# Side-chain changes in a nanobody against a Fibrobacter hexapeptide repeat protein

The starting design was a 126-residue nanobody modelled against a transferase family hexapeptide repeat protein from Fibrobacter, possibly a single domain of it.

Target sequence: MNFSEFKNAIKKQAYIESASEMHIHMHEAVERSRRITAEINGGFHTADELRELFFTLTGQPADKTFALFPPFYADYGQNITVGKNVFINSGCCFQDHGGIEIGDGSLIGQQVCSA

Starting nanobody: EVQLQASGGGLVQAGGSLRLSCAASGRTISDRPMAWFRQAPGKEREFVTAILRSGVPLSYTDSVKGRFTISRDNAKNTVYLEMNSLKPEDTAVYYCATLDRDNNGYLEREEVYDYWGQGTQVTVSS

Folding the sequences together gives this model.
Amino acid sequence: MNFSEFKNAIKKQAYIESASEMHIHMHEAVERSRRITAEINGGFHTADELRELFFTLTGQPADKTFALFPPFYADYGQNITVGKNVFINSGCCFQDHGGIEIGDGSLIGQQVCSA
Amino acid sequence: EVQLQASGGGLVQAGGSLRLSCAASGRTISDRPMAWFRQAPGKEREFVTAILRSGVPLSYTDSVKGRFTISRDNAKNTVYLEMNSLKPEDTAVYYCATLDRDNNGYLEREEVYDYWGQGTQVTVSS
């Protein structure tokens, strides 16, 4: 093995380790979203409770003008941003791995899947 | 400033029950989430469960789901962890924690918590 081949082998191993760590972080984010959305969708919650759960999912400051009707699903949750006076109707599914931004006054209809 | 005092630990046989308490002083905790973490010997501290300001529980780790129940009594400025069907693997020091009202983050991660109790030892014998 020449010196160039040795450097490439080390570089390839470092890339493999980075990809494995990336997969672990994605799994943790999906699992967190599944836990929080299971709570949103399980049993009865008041509007204030749903608001708290949703903004816990997204990790952003709560907005008192926001409303949500369950069920709600998100891949990660933390890549969702909502403006003021947003309403998300029941059955919506957000595939937010690339980011989702919902502008002020948006009314998201039933069973909408966004990406 | 918030000071947290965890209590209620002890020695219990497998299958038994314990109720932990986390009493807060200095400031009310009714406007913020509260969490329980635990640290078994030789292991990192792990998230057990949290309760939101509203009283809604936020997730239970899979190993305790269905056996542990978190609750809060805002009038007593206290959070509880009721532990049933205890197993030897539940042996740990249990810590309660909370954060400043303005903080956001993943409540399952210990890094987001600003205030920690000293912990209470739970030992489950086989």

All structures and outcomes came from computational prediction, so real binding may differ. Residues are numbered sequentially along each chain, without an antibody numbering scheme.

The nanobody sat mainly on target helices. In CDR2, Leu52, Val56 and Leu58 lay against a surface formed by the target's Ile36, Glu39, Glu52, Leu53 and Thr56, while Arg53 and Ser54 hydrogen-bonded to target Glu52. In CDR3, Tyr106 met target Arg32 and Gln78, and Glu108 formed a salt bridge with that arginine. Framework Asp62 lay near the like charge of target Glu31.

Each mutant was compared with its parent, the best design up to that point.

## 1. Positions 105 and 106

As I read the prediction, changing glycine 105 to serine and tyrosine 106 to isoleucine was a non-event for binding. In CDR3, Ser105 only grazed target Gly59, and Ile106 still lay against target Arg32 and Gln78 but could not hydrogen-bond to the latter. A new backbone hydrogen bond between nanobody Tyr60 and target Arg35 may have compensated. The parent was kept.

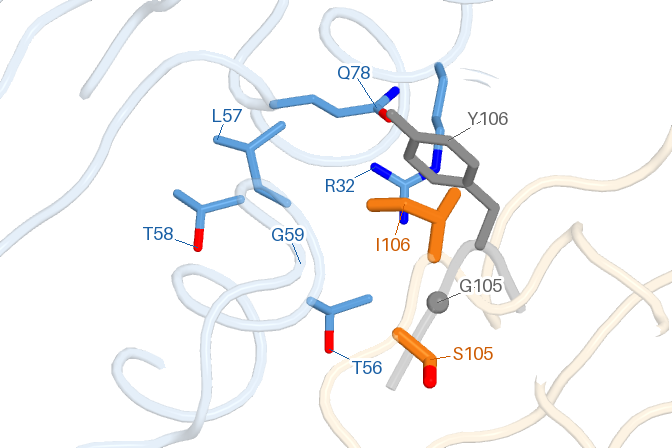
Glycine 105 to serine and tyrosine 106 to isoleucine near target Arg32, Gly59 and Gln78, with old side chains gray, new ones orange and target residues blue. Throughout, dashed lines are the polar contacts of just the one model drawn; the text follows the consensus of the predictions, so the two can differ.

## 2. Position 52

Here leucine 52 to lysine sharply lowered predicted binding. The CDR2 leucine had rested on target Glu52 and Leu53, and the mutant found no reliable pose. Although lysine might have paired with the glutamate, the site apparently needed a nonpolar fit. Leucine stayed.

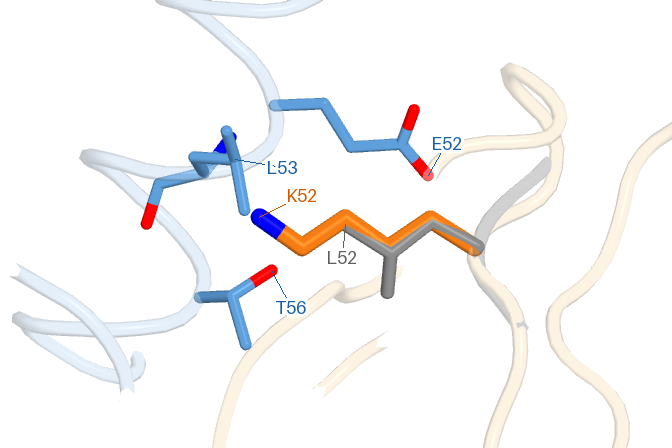
Leucine 52 to lysine, overlaid on the parent's pose beside target Glu52, Leu53 and Thr56.

## 3. Position 106

For tyrosine 106 to glutamine, the computed verdict was no real difference. The amide preserved the hydrogen bond to target Gln78 but gave up the ring's packing there and on target Arg32, while nanobody Arg53 gained a salt bridge to target Glu52. The ring seemed dispensable, but the parent stood.

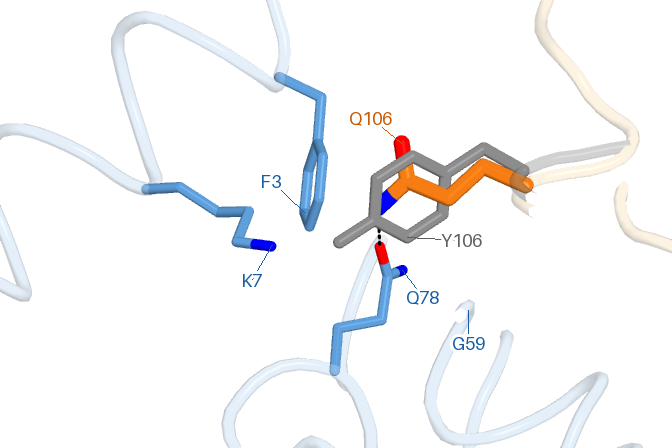
Tyrosine 106 to glutamine near target Phe3, Lys7, Gly59 and Gln78, with the parent overlaid on the new pose.

## 4. Position 54

To my eye, serine 54 to threonine was a predicted gain for binding. This CDR2 residue kept its backbone and side-chain hydrogen bonds to target Glu52, and its packing spread from target Glu49 to Asp48 and Glu52. Nanobody Arg53 also gained a salt bridge to Asp48. Threonine probably helped by adding a methyl group while preserving the hydroxyl, and the mutant became the parent.

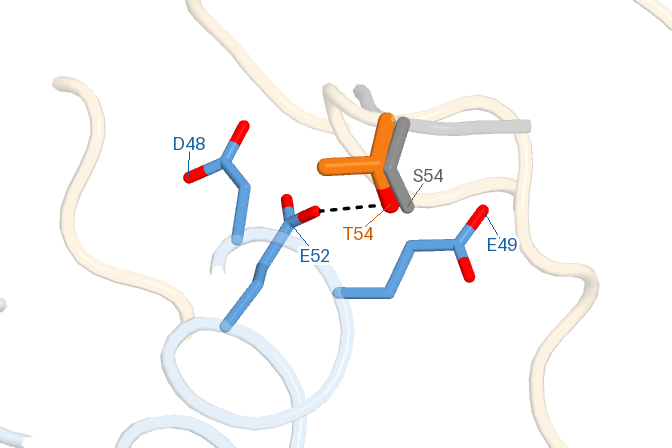
Serine 54 to threonine beside target Asp48, Glu49 and Glu52.

## 5. Position 33

Proline 33 to alanine raised modelled binding and was carried forward. Neither residue at this CDR1 position touched the target consistently, but nanobody Asn103 gained a hydrogen bond to the backbone of target Gly59. The effect was presumably indirect, perhaps because removing the rigid proline let neighbouring loops settle.

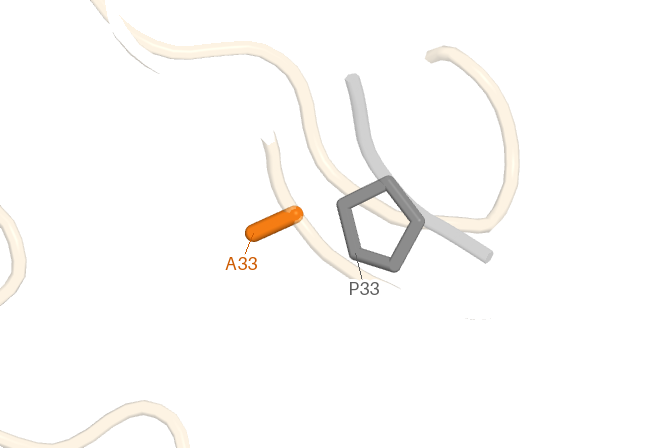
Proline 33 to alanine, with no target residue near enough to be drawn.

## 6. Positions 58 and 103

For leucine 58 to histidine with asparagine 103 to glycine, the prediction was much worse, and both were dropped. Leu58 in CDR2 had packed against target Ile36 and Thr56, and Asn103 in CDR3 had bonded to the backbone of target Gly59. No dependable pose remained. Either a polar ring at a nonpolar contact or the lost amide could have been responsible.

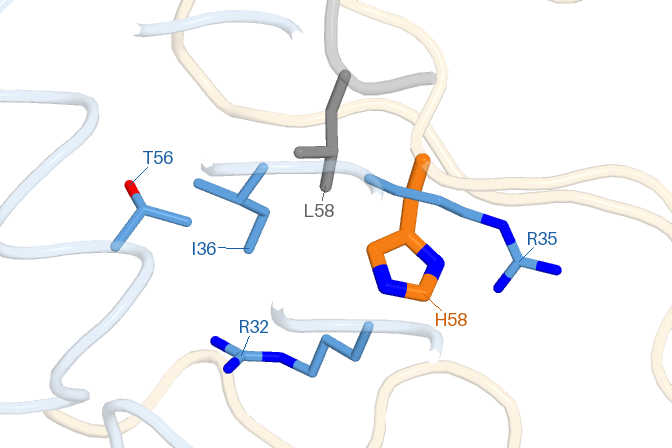
Leucine 58 to histidine among target Arg32, Arg35, Ile36 and Thr56.

## 7. Position 54

As I see it, threonine 54 to glutamine was a heavy loss for predicted binding. Threonine had fitted closely against target Asp48, Glu49 and Glu52, whereas the mutant could not be placed with confidence. Glutamine can donate hydrogen bonds, but was probably too long to reproduce the hydroxyl's geometry. Threonine was retained.

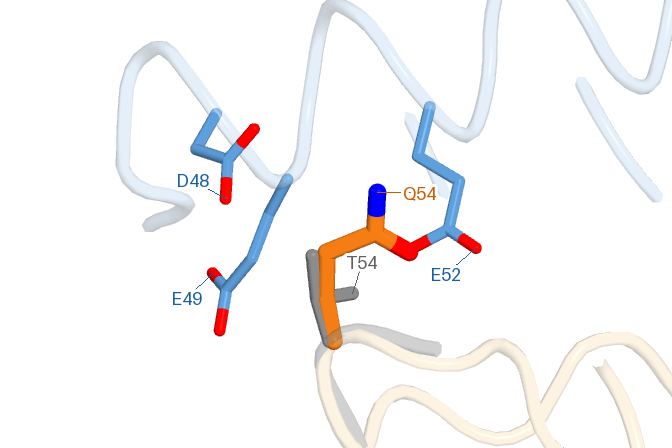
Threonine 54 to glutamine, overlaid on the parent's pose beside target Asp48, Glu49 and Glu52.

## 8. Position 53

Here arginine 53 to lysine lowered expected binding and was not kept. The CDR2 backbone still bonded to target Glu52, but the packing on that residue and the salt bridge to target Asp48 disappeared. The pose shifted, and nanobody Asn104 lost its hydrogen bond to target Thr56. Arginine's reach and broad guanidinium group seemed to matter beyond charge alone.

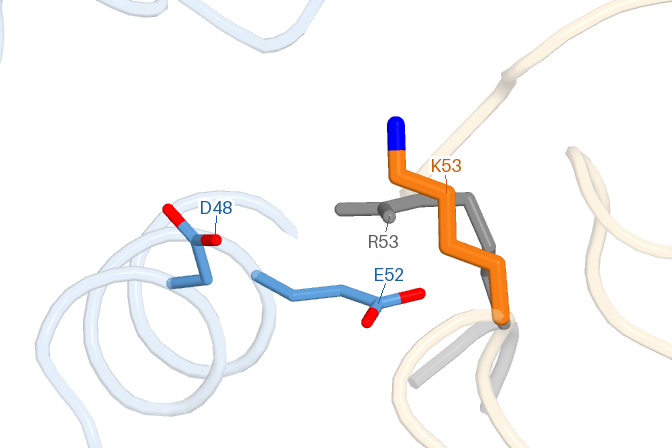
Arginine 53 to lysine beside target Asp48 and Glu52.

## 9. Position 52

The computed call on leucine 52 to isoleucine was far worse, so the parent remained. No credible pose replaced the one in which leucine met target Glu52 and Leu53. Isoleucine is similarly hydrophobic but branches nearer the backbone. Together with the lysine result, this suggested a need for leucine's particular shape.

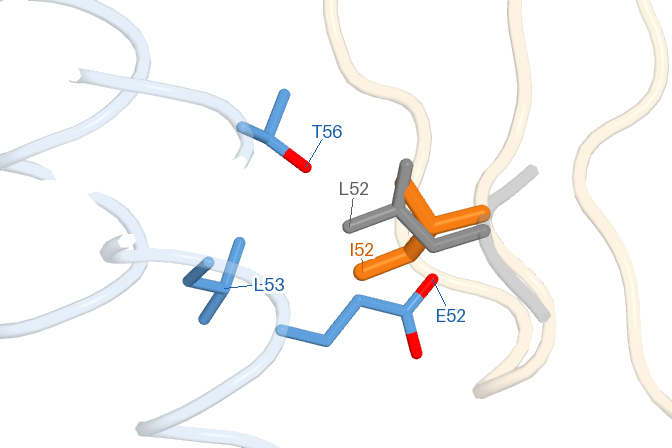
Leucine 52 to isoleucine beside target Glu52, Leu53 and Thr56.

## 10. Position 106

In my reading, tyrosine 106 to arginine was a predicted loss for binding. Arginine packed against target Arg32 and Gln78 as tyrosine had, and hydrogen-bonded to Gln78. However, the pose moved, costing nanobody Asn103 its bond to target Gly59 and Asn104 its hold on target Thr56. A positive charge beside Arg32 may have displaced the loop. Tyrosine stayed.

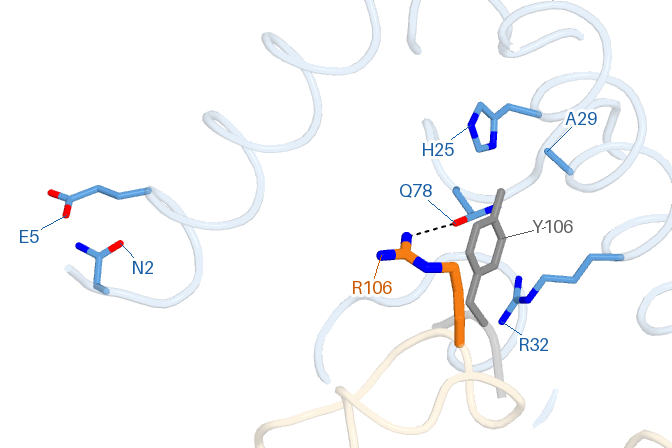
Tyrosine 106 to arginine near target His25, Ala29, Arg32 and Gln78.

## 11. Position 56

Valine 56 to glycine greatly lowered computed binding and was discarded. The CDR2 valine had nestled among target Glu39, His45, Glu49 and Leu53, and without it the pose became uncertain. Glycine probably left that space empty and loosened the loop.

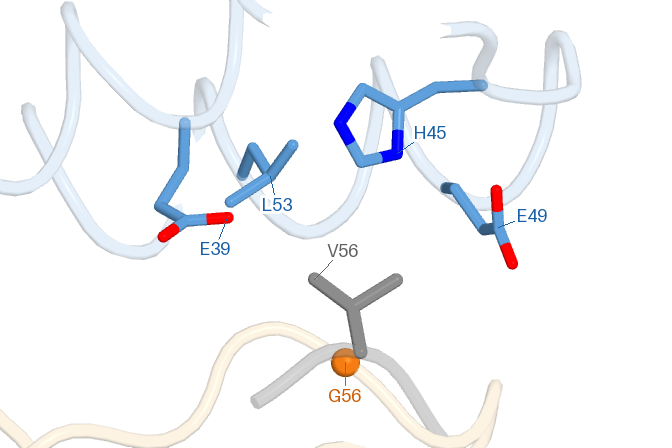
Valine 56 to glycine among target Glu39, His45, Glu49 and Leu53.

## 12. Position 54

For threonine 54 to aspartate, the modelled verdict was much worse. The mutant had no reliable pose and was set aside. A carboxylate had replaced the hydrogen-bond donor facing target Asp48, Glu49 and Glu52, where it was likely to be repelled.

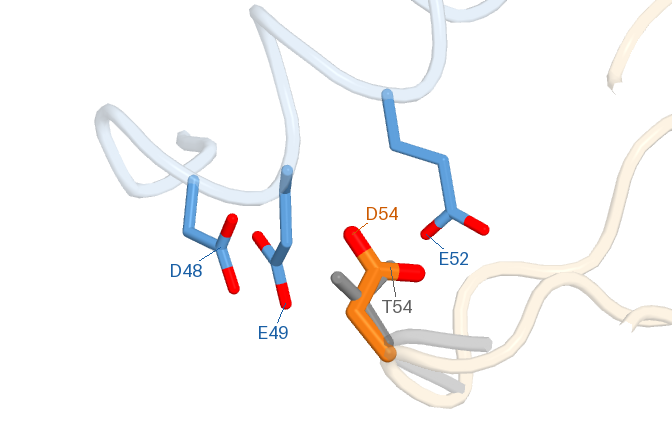
Threonine 54 to aspartate, overlaid on the parent's pose beside target Asp48, Glu49 and Glu52.

## 13. Position 105

I read glycine 105 to alanine as a gain for predicted binding, and it entered the parent. Glycine had only brushed target Arg32, Thr56 and Gly59, whereas alanine, in a shifted pose, packed against target Phe3 and Phe6. Nanobody Asn103 traded its bond to Gly59 for contact with Phe3, Tyr106 reached Phe6, and Asp102 met target Pro61. The methyl group apparently helped CDR3 settle on this nonpolar patch.

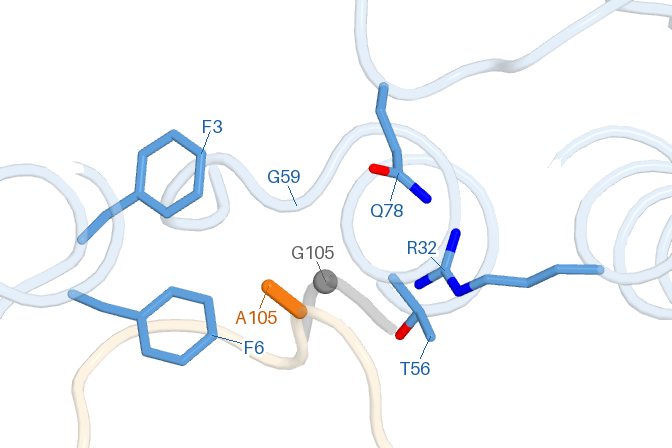
Glycine 105 to alanine near target Phe3, Phe6, Arg32 and Gly59.

## 14. Positions 54 and 106

Here threonine 54 to alanine with tyrosine 106 to leucine steeply lowered predicted binding, and neither was kept. The pair removed the hydroxyls suited to bonding with target Glu52 and Gln78, along with the ring lying on target Phe6, and no trustworthy pose emerged. The earlier sensitivity of position 54 made alanine the likelier cause, although this mutant could not separate them.

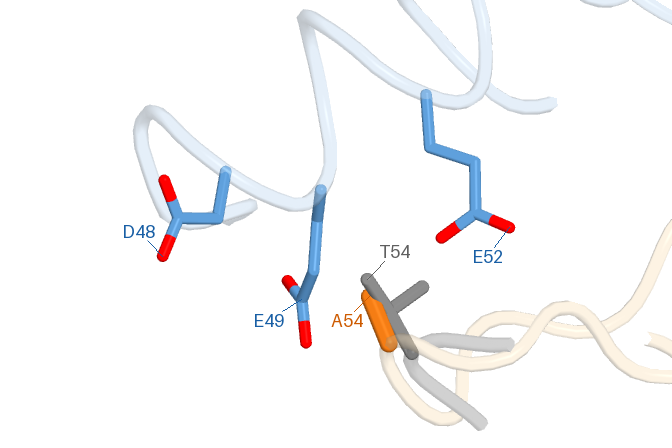
Threonine 54 to alanine beside target Asp48, Glu49 and Glu52.

## 15. Positions 59 and 112

For serine 59 to tryptophan with valine 112 to leucine, the computed call was better, and both were carried forward. The CDR2 serine had made no lasting contact, but tryptophan covered target Arg32, Arg35 and Ile36, while nanobody Tyr60 lost its packing on Arg35. In CDR3, Leu112 touched target Phe6 as valine had. An indole suits both arginine and aliphatic side chains, but neither change was tested alone.

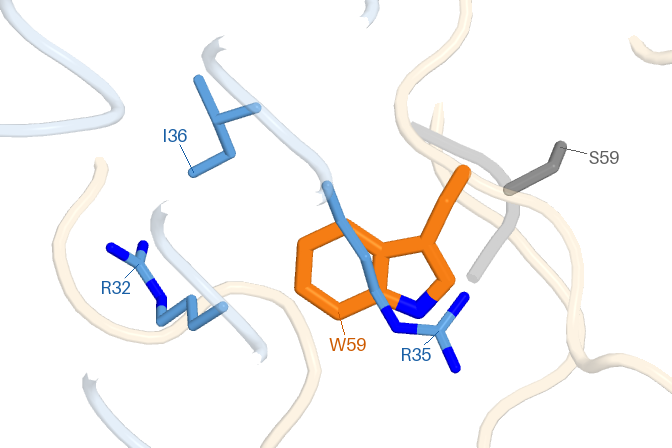
Serine 59 to tryptophan against target Arg32, Arg35 and Ile36.

## 16. Position 57

As I read it, proline 57 to leucine was a large predicted loss, and the parent stood. Both CDR2 residues merely skimmed target Glu39. Nanobody Asn103 even gained packing on target Gly59 and Gln60, and Asn104 a backbone hydrogen bond to target Arg32. The contacts did not explain the result, although proline may have held CDR2 in shape.

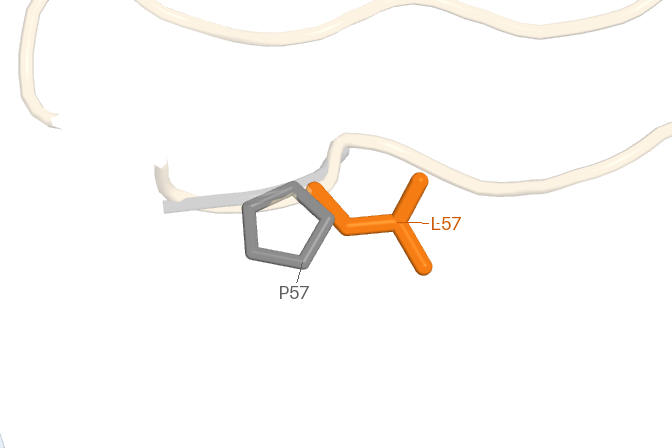
Proline 57 to leucine, with no target residue within drawing range.

## 17. Position 106

Tyrosine 106 to leucine kept modelled binding about steady and was not adopted. Leucine still packed on target Arg32 but lost target Phe6 and Gln78, including the hydrogen bond to the latter. This tolerance, though seen in a later parent, further implicated Ala54 in mutant 14.

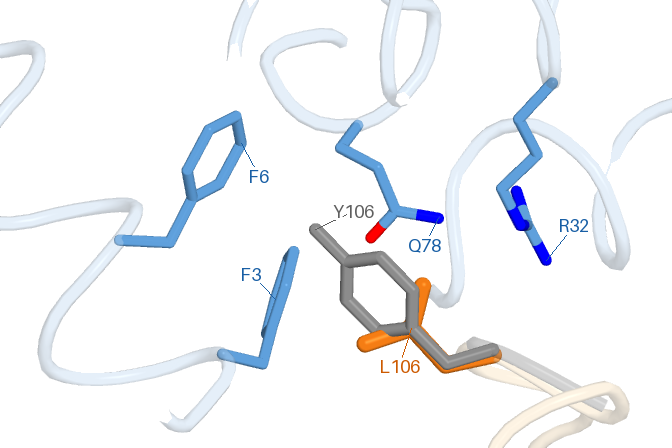
Tyrosine 106 to leucine near target Phe3, Phe6, Arg32 and Gln78.

## 18. Position 104

For asparagine 104 to tyrosine, the prediction was far worse, and asparagine stayed. This CDR3 residue had packed against and hydrogen-bonded to target Thr56. Tyrosine kept the packing but bonded instead to target Glu52, which it also lay against, while nanobody Asp102 and Asn103 lost target Pro61. The bulky ring probably pushed the loop away.

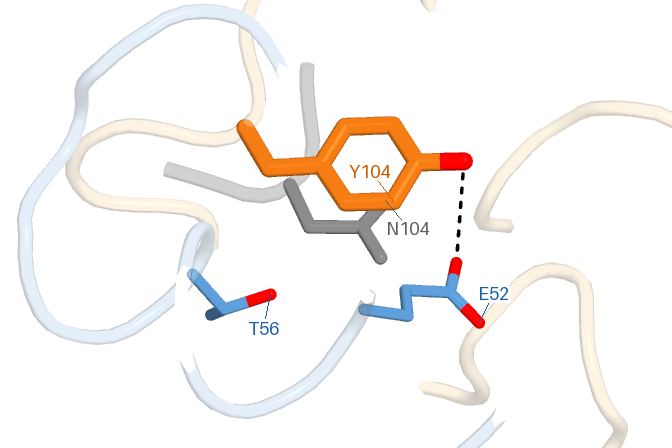
Asparagine 104 to tyrosine beside target Glu52 and Thr56.

## The final design and what the target favored

The best design was mutant 15, which carried proline 33 to alanine, serine 54 to threonine, serine 59 to tryptophan, glycine 105 to alanine and valine 112 to leucine. Its interface was modelled with confidence, and it was predicted to bind far better than the starting design.

Final nanobody: EVQLQASGGGLVQAGGSLRLSCAASGRTISDRAMAWFRQAPGKEREFVTAILRTGVPLWYTDSVKGRFTISRDNAKNTVYLEMNSLKPEDTAVYYCATLDRDNNAYLEREELYDYWGQGTQVTVSS

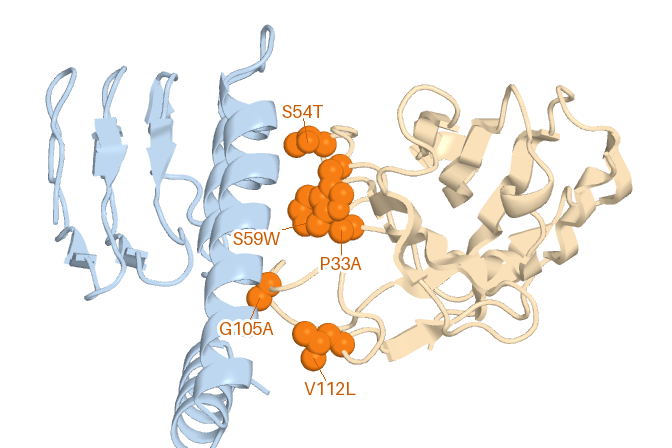
The final complex, with the target pale blue, the nanobody pale orange and the changed side chains as orange spheres.

The predictions favored a precisely fitted CDR2. The target's acidic Asp48, Glu49 and Glu52 were best met by nanobody Arg53 and a small hydroxyl side chain at position 54, preferably threonine. Nanobody Leu52 and Val56 supplied nonpolar packing around target Leu53, and Pro57 appeared important despite little contact. Nanobody Trp59 covered target Arg32, Arg35 and Ile36, although its benefit was seen only together with Leu112. The two arginines also formed salt bridges with nanobody Glu108 and Asp62, respectively.

In CDR3, the predictions favored a compact Asn104 bonded to target Thr56 and a small nonpolar Ala105 at the target's Phe6 patch, supported by Ala33 in CDR1. Position 106 was more permissive, accepting several uncharged side chains.

They disfavored lysine or isoleucine at nanobody position 52, lysine at 53, a long or acidic residue at 54, glycine at 56, leucine at 57, a bulky ring at 104 and arginine at 106.